Interviewer: Let's start with the two sequences, target first.
Target, an HK97 gp10 family phage protein from Pseudomonas: MATERAEAHKQVLSALDAACEGYAMEAQATSTEYHEKALARAEAASSDPKKKFVPLVIMIRRKEPTSTTSLSIEILWARRFPMKQEGRIRLITSAIAKGKHNHYSRRSIGSGPAWFEELFPEYEPRLTARRSLIKANRQARQTLNKNHRANS
Starting binder, an 83-residue minibinder: MSEYDEDSFDEVFRLLQAVLGALFNGYLEELTPREREIFRQMKARPPETRKLVREFARKRGEDEEVEEFLEALEEAFEEYDVE

Predicted structure:
Amino acid sequence: MATERAEAHKQVLSALDAACEGYAMEAQATSTEYHEKALARAEAASSDPKKKFVPLVIMIRRKEPTSTTSLSIEILWARRFPMKQEGRIRLITSAIAKGKHNHYSRRSIGSGPAWFEELFPEYEPRLTARRSLIKANRQARQTLNKNHRANS
Amino acid sequence: MSEYDEDSFDEVFRLLQAVLGALFNGYLEELTPREREIFRQMKARPPETRKLVREFARKRGEDEEVEEFLEALEEAFEEYDVE
Repeated sequence: MATERAEAHKQVLSALDAACEGYAMEAQATSTEYHEKALARAEAASSDPKKKFVPLVIMIRRKEPTSTTSLSIEILWARRFPMKQEGRIRLITSAIAKGKHNHYSRRSIGSGPAWFEELFPEYEPRLTARRSLIKANRQARQTLNKNHRANS
Repeated sequence: MSEYDEDSFDEVFRLLQAVLGALFNGYLEELTPREREIFRQMKARPPETRKLVREFARKRGEDEEVEEFLEALEEAFEEYDVE
């Protein structure tokens, strides 16, 4: 009885984690699609064939579970820019803070290349949809785990 | 040192990120007056700016990423004036 309930609880939490990973995979596919379009736009906008950078990227950041935390997945916009270090060019990626909201506004990103005005509204709603699914999933997990501990 | 509101720091950091993006990727004409102003203000006080950025990053556990950002920012302070 108690052991069967504990096993069922673990199975439900595992299924929620698997679904969360699925949402992250969908966000990654969106990121890949965005990157392909952004790269084409950046290359079309530049006469310098050596500038093959996408200056604004989508980043999926995974925070692994610890003894006190569960899986956390963030879907972020980030800036990417070249920097010369030790005689080399290195791409630096710097995540843009989303704050407390589940979405970015265009203004919260700040300035970017002119073509970003077209791509941001195409992609940000798709990212927000996945952020919302992840948020709901993590809240459900937290609630179920809290109730299980309170009744153990 | 007084504590900084996370939202106020996030705004300053986002503005600096935007400036660095434009400087290193060649779209300076797209910068807003606010982005230009923040860069000028922070450039005027480099040690104070560095201290503030590091303190916030420590509180958020983002030390490694912020050091790369600070290196880029310091290079930009030396190389550019933004009007």

Interviewer: Where do they meet?

Designer: Mostly on the target's strands, at Arg79 to Met83 and Arg90 to Ile96, with loops around Pro55 and Ser111 alongside. In the binder's helix 1, Arg14 and Gln17 lie against the target's Ile96, Leu20 and Phe24 cover its Phe81, and Asn25 hydrogen-bonds to the backbone of its Arg80. Next come Tyr27 and Glu30 in a loop, then Glu35 in helix 2, which hydrogen-bonds to the target's Ser111. In helix 4, Glu68 and Glu71 form salt bridges with the target's Arg90. All of this, structures and binding effects alike, is computed by a model, not measured.

Interviewer: The first variant is leucine 31 to glutamine, in a binder loop near the target's Ser111. How does it fare?

Designer: The change is predicted to be damaging, so the starting design stays the running best. Both side chains only graze Ser111. Elsewhere Gln17 loses the target's Arg79, while Arg14, Asn25 and Glu65 each pick up a contact. That mix doesn't clearly explain the result.

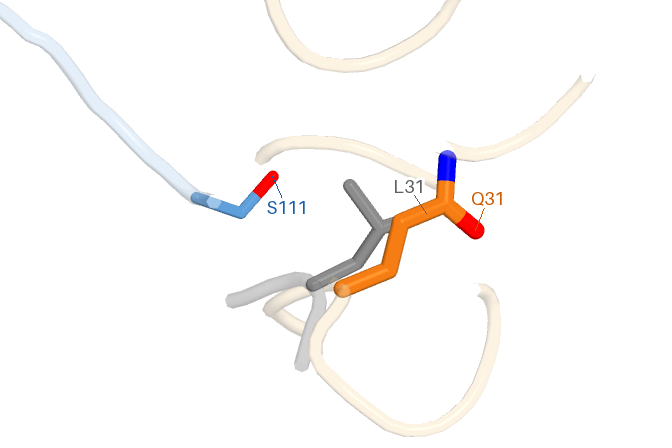
Leucine 31 to glutamine, with the old side chain in gray, the new one in orange and the target's Ser111 in blue. Throughout, dashed lines are the polar contacts of just the one model drawn; the discussion ignores those that don't recur across predictions.

Interviewer: Next, glutamate 30 to aspartate, in the same loop. The charge stays and the side chain gets shorter.

Designer: A large predicted loss. In the running best, residue 30 hydrogen-bonds through its own backbone to the target's Ser111. With aspartate, the model no longer places the binder reliably, so that bond can't be counted on. The shorter side chain may suit this loop less well. The running best is unchanged.

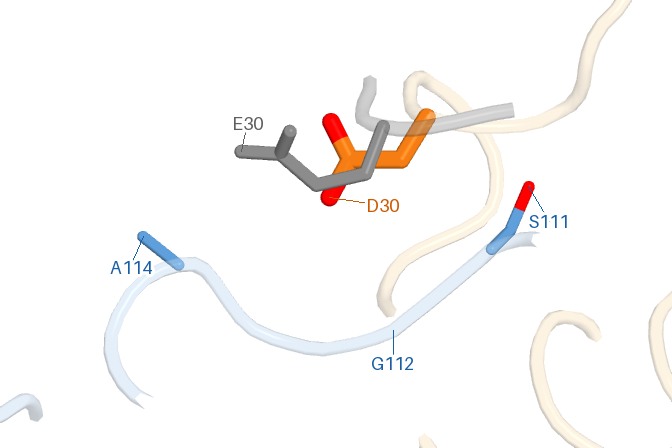
Glutamate 30 to aspartate, beside the target's Ser111, Gly112 and Ala114.

Interviewer: Then glutamate 35 to tyrosine, in helix 2.

Designer: The predicted effect is strongly negative, and the change is dropped. Glutamate 35 hydrogen-bonds to both the side chain and the backbone of the target's Ser111. Tyrosine leaves no trustworthy pose. It is bulkier and uncharged, so it probably can't stand in for a compact acid here.

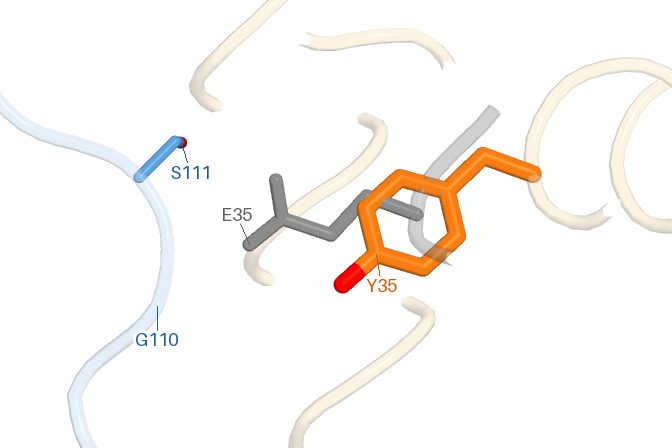
Glutamate 35 to tyrosine, near the target's Gly110 and Ser111.

Interviewer: Now a variant with two changes: aspartate 10 to valine in helix 1, and glutamate 35 to histidine.

Designer: Together they are expected to reduce affinity greatly, and neither is kept. Aspartate 10 only brushes the target's Ala97, whereas glutamate 35 holds Ser111. The new pose is unreliable at both positions. Losing the acid at 35 is a plausible cause, but the pair was never separated, so the blame can't be assigned.

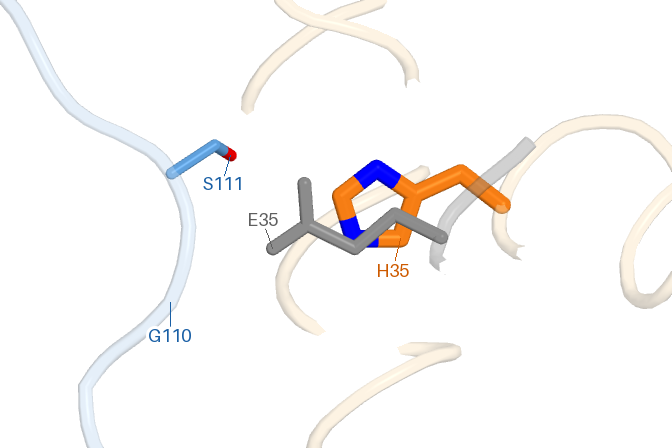
Glutamate 35 to histidine, from the double variant, near the target's Gly110 and Ser111.

Interviewer: Alanine 18 to arginine, in the middle of helix 1?

Designer: Predicted to be severely damaging; the running best stands. Alanine 18 sits lightly against the target's Arg79 and Ser111. Arginine gives no dependable pose, probably because there is little room for a long side chain where such a small one fits.

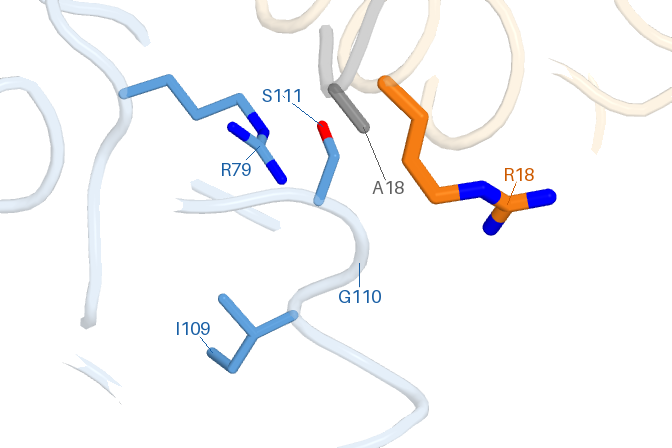
Alanine 18 to arginine, with the target's Arg79, Ile109, Gly110 and Ser111.

Interviewer: Moving to helix 4: glutamate 68 to valine.

Designer: A predicted loss, though not among the largest, and the change is not kept. Valine still rests against the target's Arg90 and Ile92, but the salt bridge with Arg90 is gone. The missing charge likely matters more than the contact that remains. Gln17 also lets go of Ile96, while Asn25 gains Phe53.

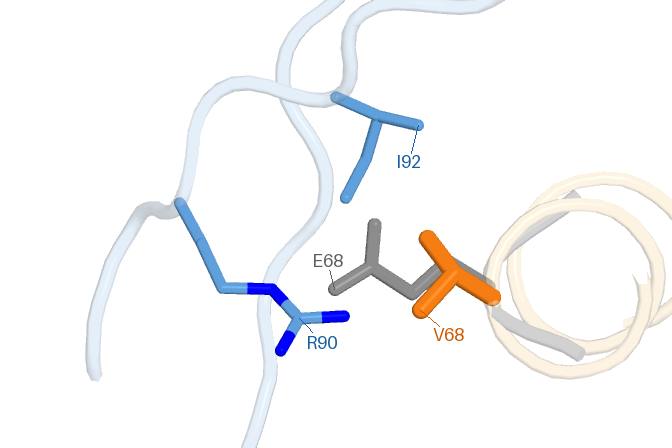
Glutamate 68 to valine, facing the target's Arg90 and Ile92.

Interviewer: Back to position 35, this time glutamate to arginine, which reverses the charge.

Designer: The model expects this to reduce affinity, so glutamate stays. Arginine 35 finds no lasting contact, and the hydrogen bonds to Ser111 vanish. Tyr27 and Glu30 shift onto Ser111 and Arg14 bonds to the backbone of Ala97, but Tyr27 and Asn25 both leave Pro55, and Gln17 leaves Arg79. The long, positive side chain seems a poor substitute for the acid.

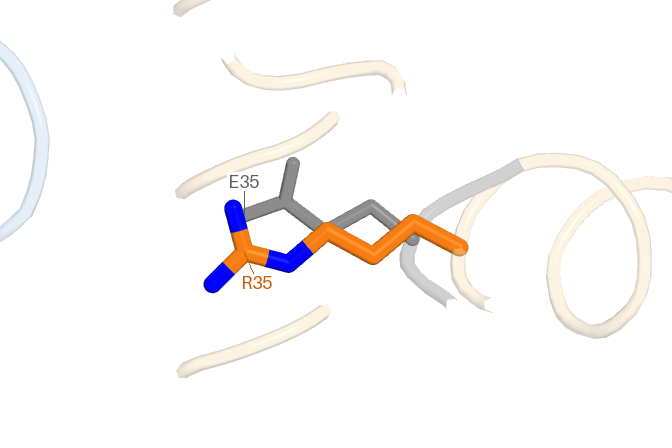
Glutamate 35 to arginine, with the old binder laid onto the new pose; no target residue is close enough to be drawn.

Interviewer: Tyrosine 27 to tryptophan, in the loop after helix 1. One aromatic for another.

Designer: Far from tolerated, according to the prediction, and it goes no further. Tyrosine 27 nestles against the target's Pro55, Gly112 and Pro113 and hydrogen-bonds to Arg79. Tryptophan comes with no credible pose. Its larger ring system may simply be too big for the space.

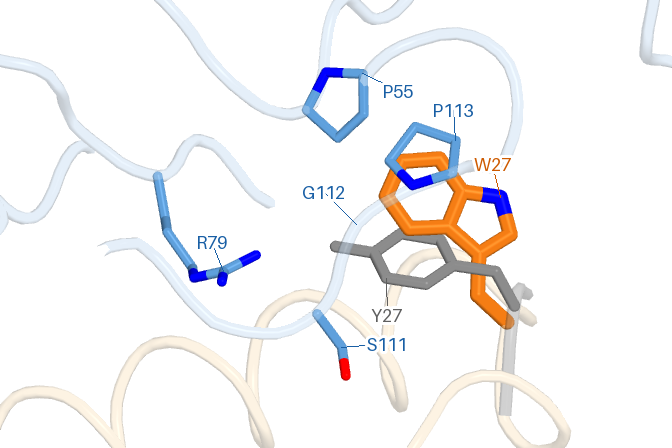
Tyrosine 27 to tryptophan, laid onto the earlier design's pose, with the target's Pro55, Arg79, Ser111, Gly112 and Pro113.

Interviewer: Alanine 18 again, now to asparagine, which is smaller than arginine and uncharged.

Designer: Another heavy predicted loss, leaving alanine in place. The model again fails to settle on a pose. Since a neutral side chain fares badly as well as a charged one, size looks like the likelier problem than charge.

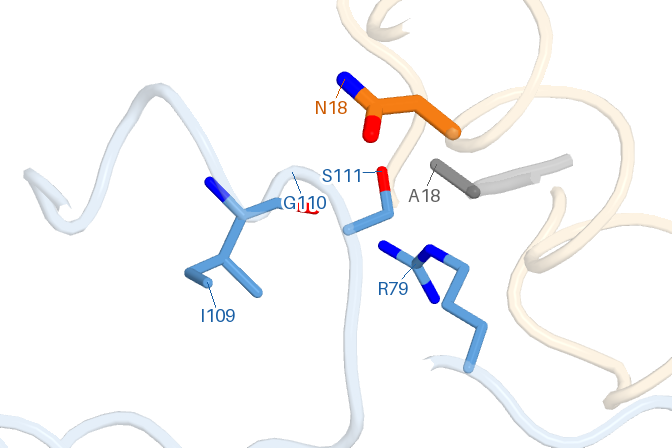
Alanine 18 to asparagine, with the target's Arg79, Ile109, Gly110 and Ser111.

Interviewer: And glutamate 68 to lysine?

Designer: The predicted effect is negative, and glutamate 68 remains. Lysine only skims the target's Met83 and Ile92. The salt bridge from position 68 to Arg90 disappears, and so does the one from Glu71. Lysine and Arg90 are both positive, so repulsion is a reasonable guess. Gln17 also loses Arg79 and Ile96.

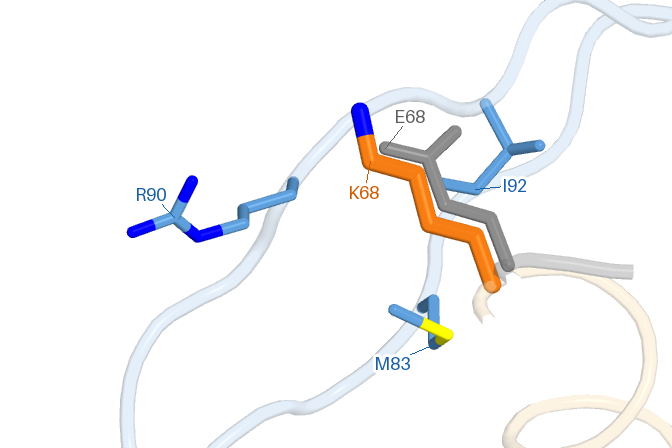
Glutamate 68 to lysine, with the target's Met83, Arg90 and Ile92.

Interviewer: Proline 47 to glutamate, in helix 3, away from the target?

Designer: This one is predicted to be advantageous, and glutamate 47 joins the running best. Neither side chain makes a steady contact with the target, and Gln17 even loses Arg79, so the interface doesn't explain the gain. Proline fits poorly within most helices, so a steadier binder fold is possible, but that is only an inference.

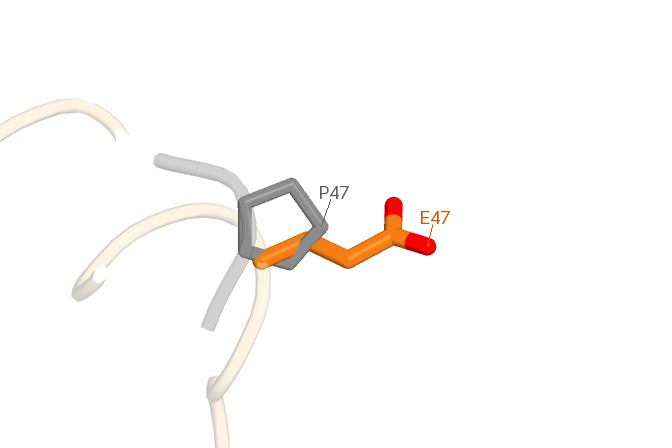
Proline 47 to glutamate; no target residue is close enough to be drawn.

Interviewer: With that in place, leucine 28 to isoleucine, in the loop beside Tyr27.

Designer: A predicted gain, and isoleucine 28 is carried forward. Position 28 has no steady target contact before or after. What appears is next door: the backbone of the binder's Gly26 now hydrogen-bonds to the target's Lys51. The change may have nudged the loop, though the contacts don't prove it.

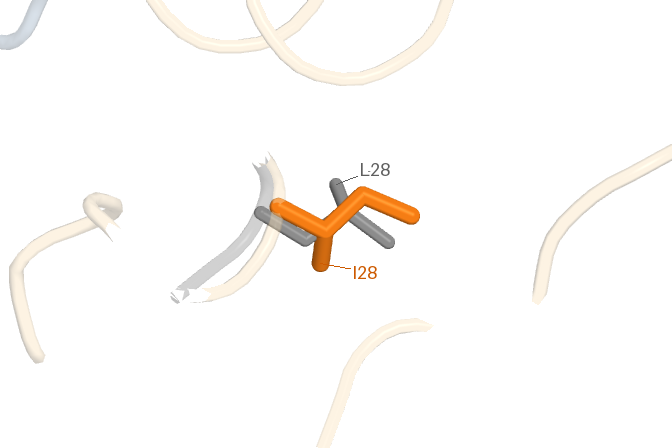
Leucine 28 to isoleucine; no target residue is close enough to be drawn.

Interviewer: Glutamate 30 to isoleucine, then, on the updated design.

Designer: Binding is expected to suffer badly, and the running best keeps glutamate. The backbone hydrogen bond to Ser111 is again lost to an unreliable pose. Aspartate kept the charge and failed; isoleucine drops it and fails too. Perhaps the loop needs glutamate's length and charge together.

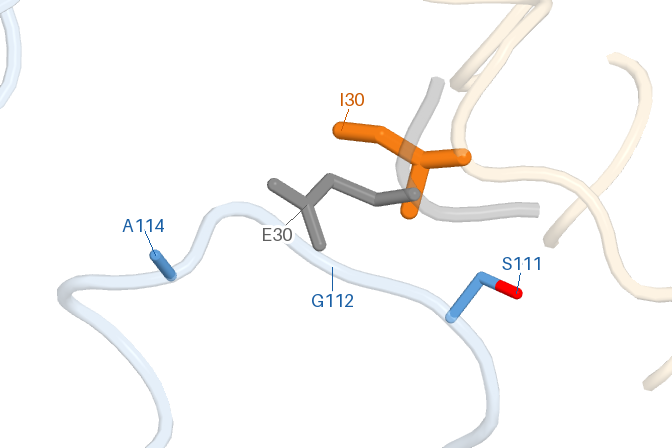
Glutamate 30 to isoleucine, with the target's Ser111, Gly112 and Ala114.

Interviewer: Glycine 26 to glutamine, at the residue that now reaches Lys51?

Designer: Sharply damaging, by the prediction, so glycine stays. Glutamine's side chain lies against the target's Lys51, but the backbone hydrogen bond is gone. Glycine has no side chain and is unusually flexible, which may be what this turn needs.

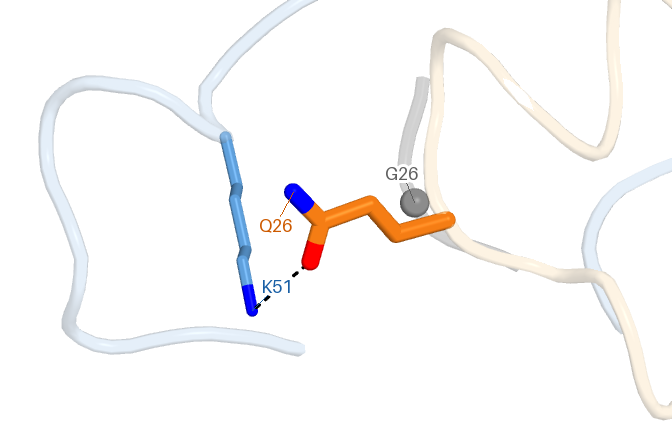
Glycine 26 to glutamine, beside the target's Lys51.

Interviewer: Another pair: aspartate 10 to glutamate in helix 1, and glutamate 74 to aspartate in helix 4.

Designer: The pair is expected to enhance affinity, and both changes enter the running best. Aspartate 10 has no steady contact there, whereas the longer glutamate reaches the target's Ala97. Position 74 touches nothing before or after. Gln17 also regains Arg79. The new contact at 10 is suggestive, but the two changes were not tested apart.

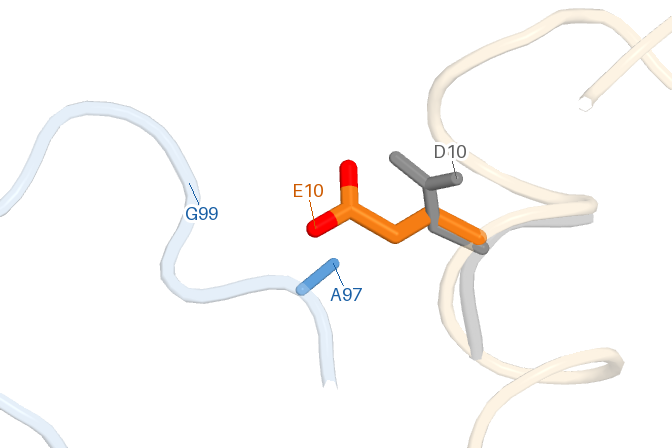
Aspartate 10 to glutamate, from the double variant, with the target's Ala97 and Gly99.

Interviewer: Asparagine 25 to glycine, at the end of helix 1?

Designer: A predicted loss, and asparagine 25 is retained. It rests on the target's Pro55 and Pro82 and hydrogen-bonds to the backbone of Arg80. Glycine merely grazes Lys51 and Phe53. With no side chain, it can't make that bond, which probably outweighs Ala72's new contact with Phe81.

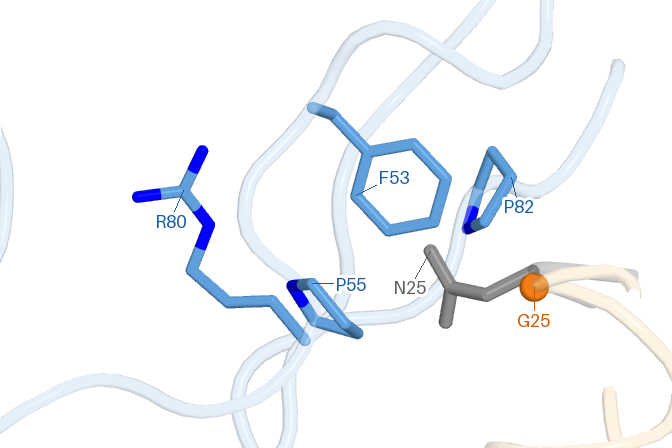
Asparagine 25 to glycine, with the target's Phe53, Pro55, Arg80 and Pro82.

Interviewer: So which design comes out best overall?

Designer: The one carrying glutamate 10, isoleucine 28, glutamate 47 and aspartate 74. It is predicted to be far better than the start, with a confident modelled interface.
Final binder: MSEYDEDSFEEVFRLLQAVLGALFNGYIEELTPREREIFRQMKARPEETRKLVREFARKRGEDEEVEEFLEALDEAFEEYDVE

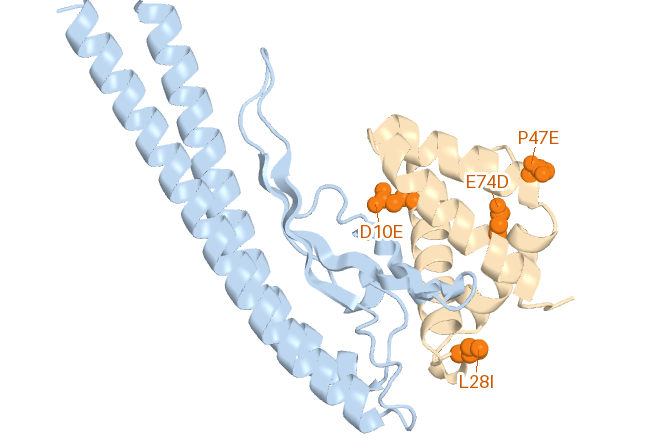
The whole final complex, with the target in pale blue, the binder in pale orange and the side chains that differ from the start as orange spheres.

Interviewer: What does this target want from a binder?

Designer: The predictions favor acids facing its positive patch. Glu68 and Glu71 pair with the target's Arg90, and in the final model Glu62 pairs with Arg61. At 68, both a neutral and a positive replacement are predicted to cost affinity.

Around the target's Ser111, glutamate is favored at 35 and 30. Every replacement tried at either position is predicted to lose, though histidine 35 came with a second change. Tyrosine suits 27, between the prolines and Arg79, and tryptophan does not replace it.

Helix 1 needs a small residue at 18, where both larger ones fail, and asparagine at 25 to bond to the strand's backbone. Gln17 also bonds to the strand, at Ser94 and Ala95, while Leu20 and Phe24 cover the greasy Phe81. Those three were never varied, so their importance is inferred from contacts alone. Glycine is favored at 26.

So avoid bulk at 18, a side chain at 26, and lost or reversed charge at 68. Don't ignore positions away from the interface either: the changes at 47 and 28 are predicted to help without touching the target. The gain from 10 and 74 belongs to the pair until they are tested separately.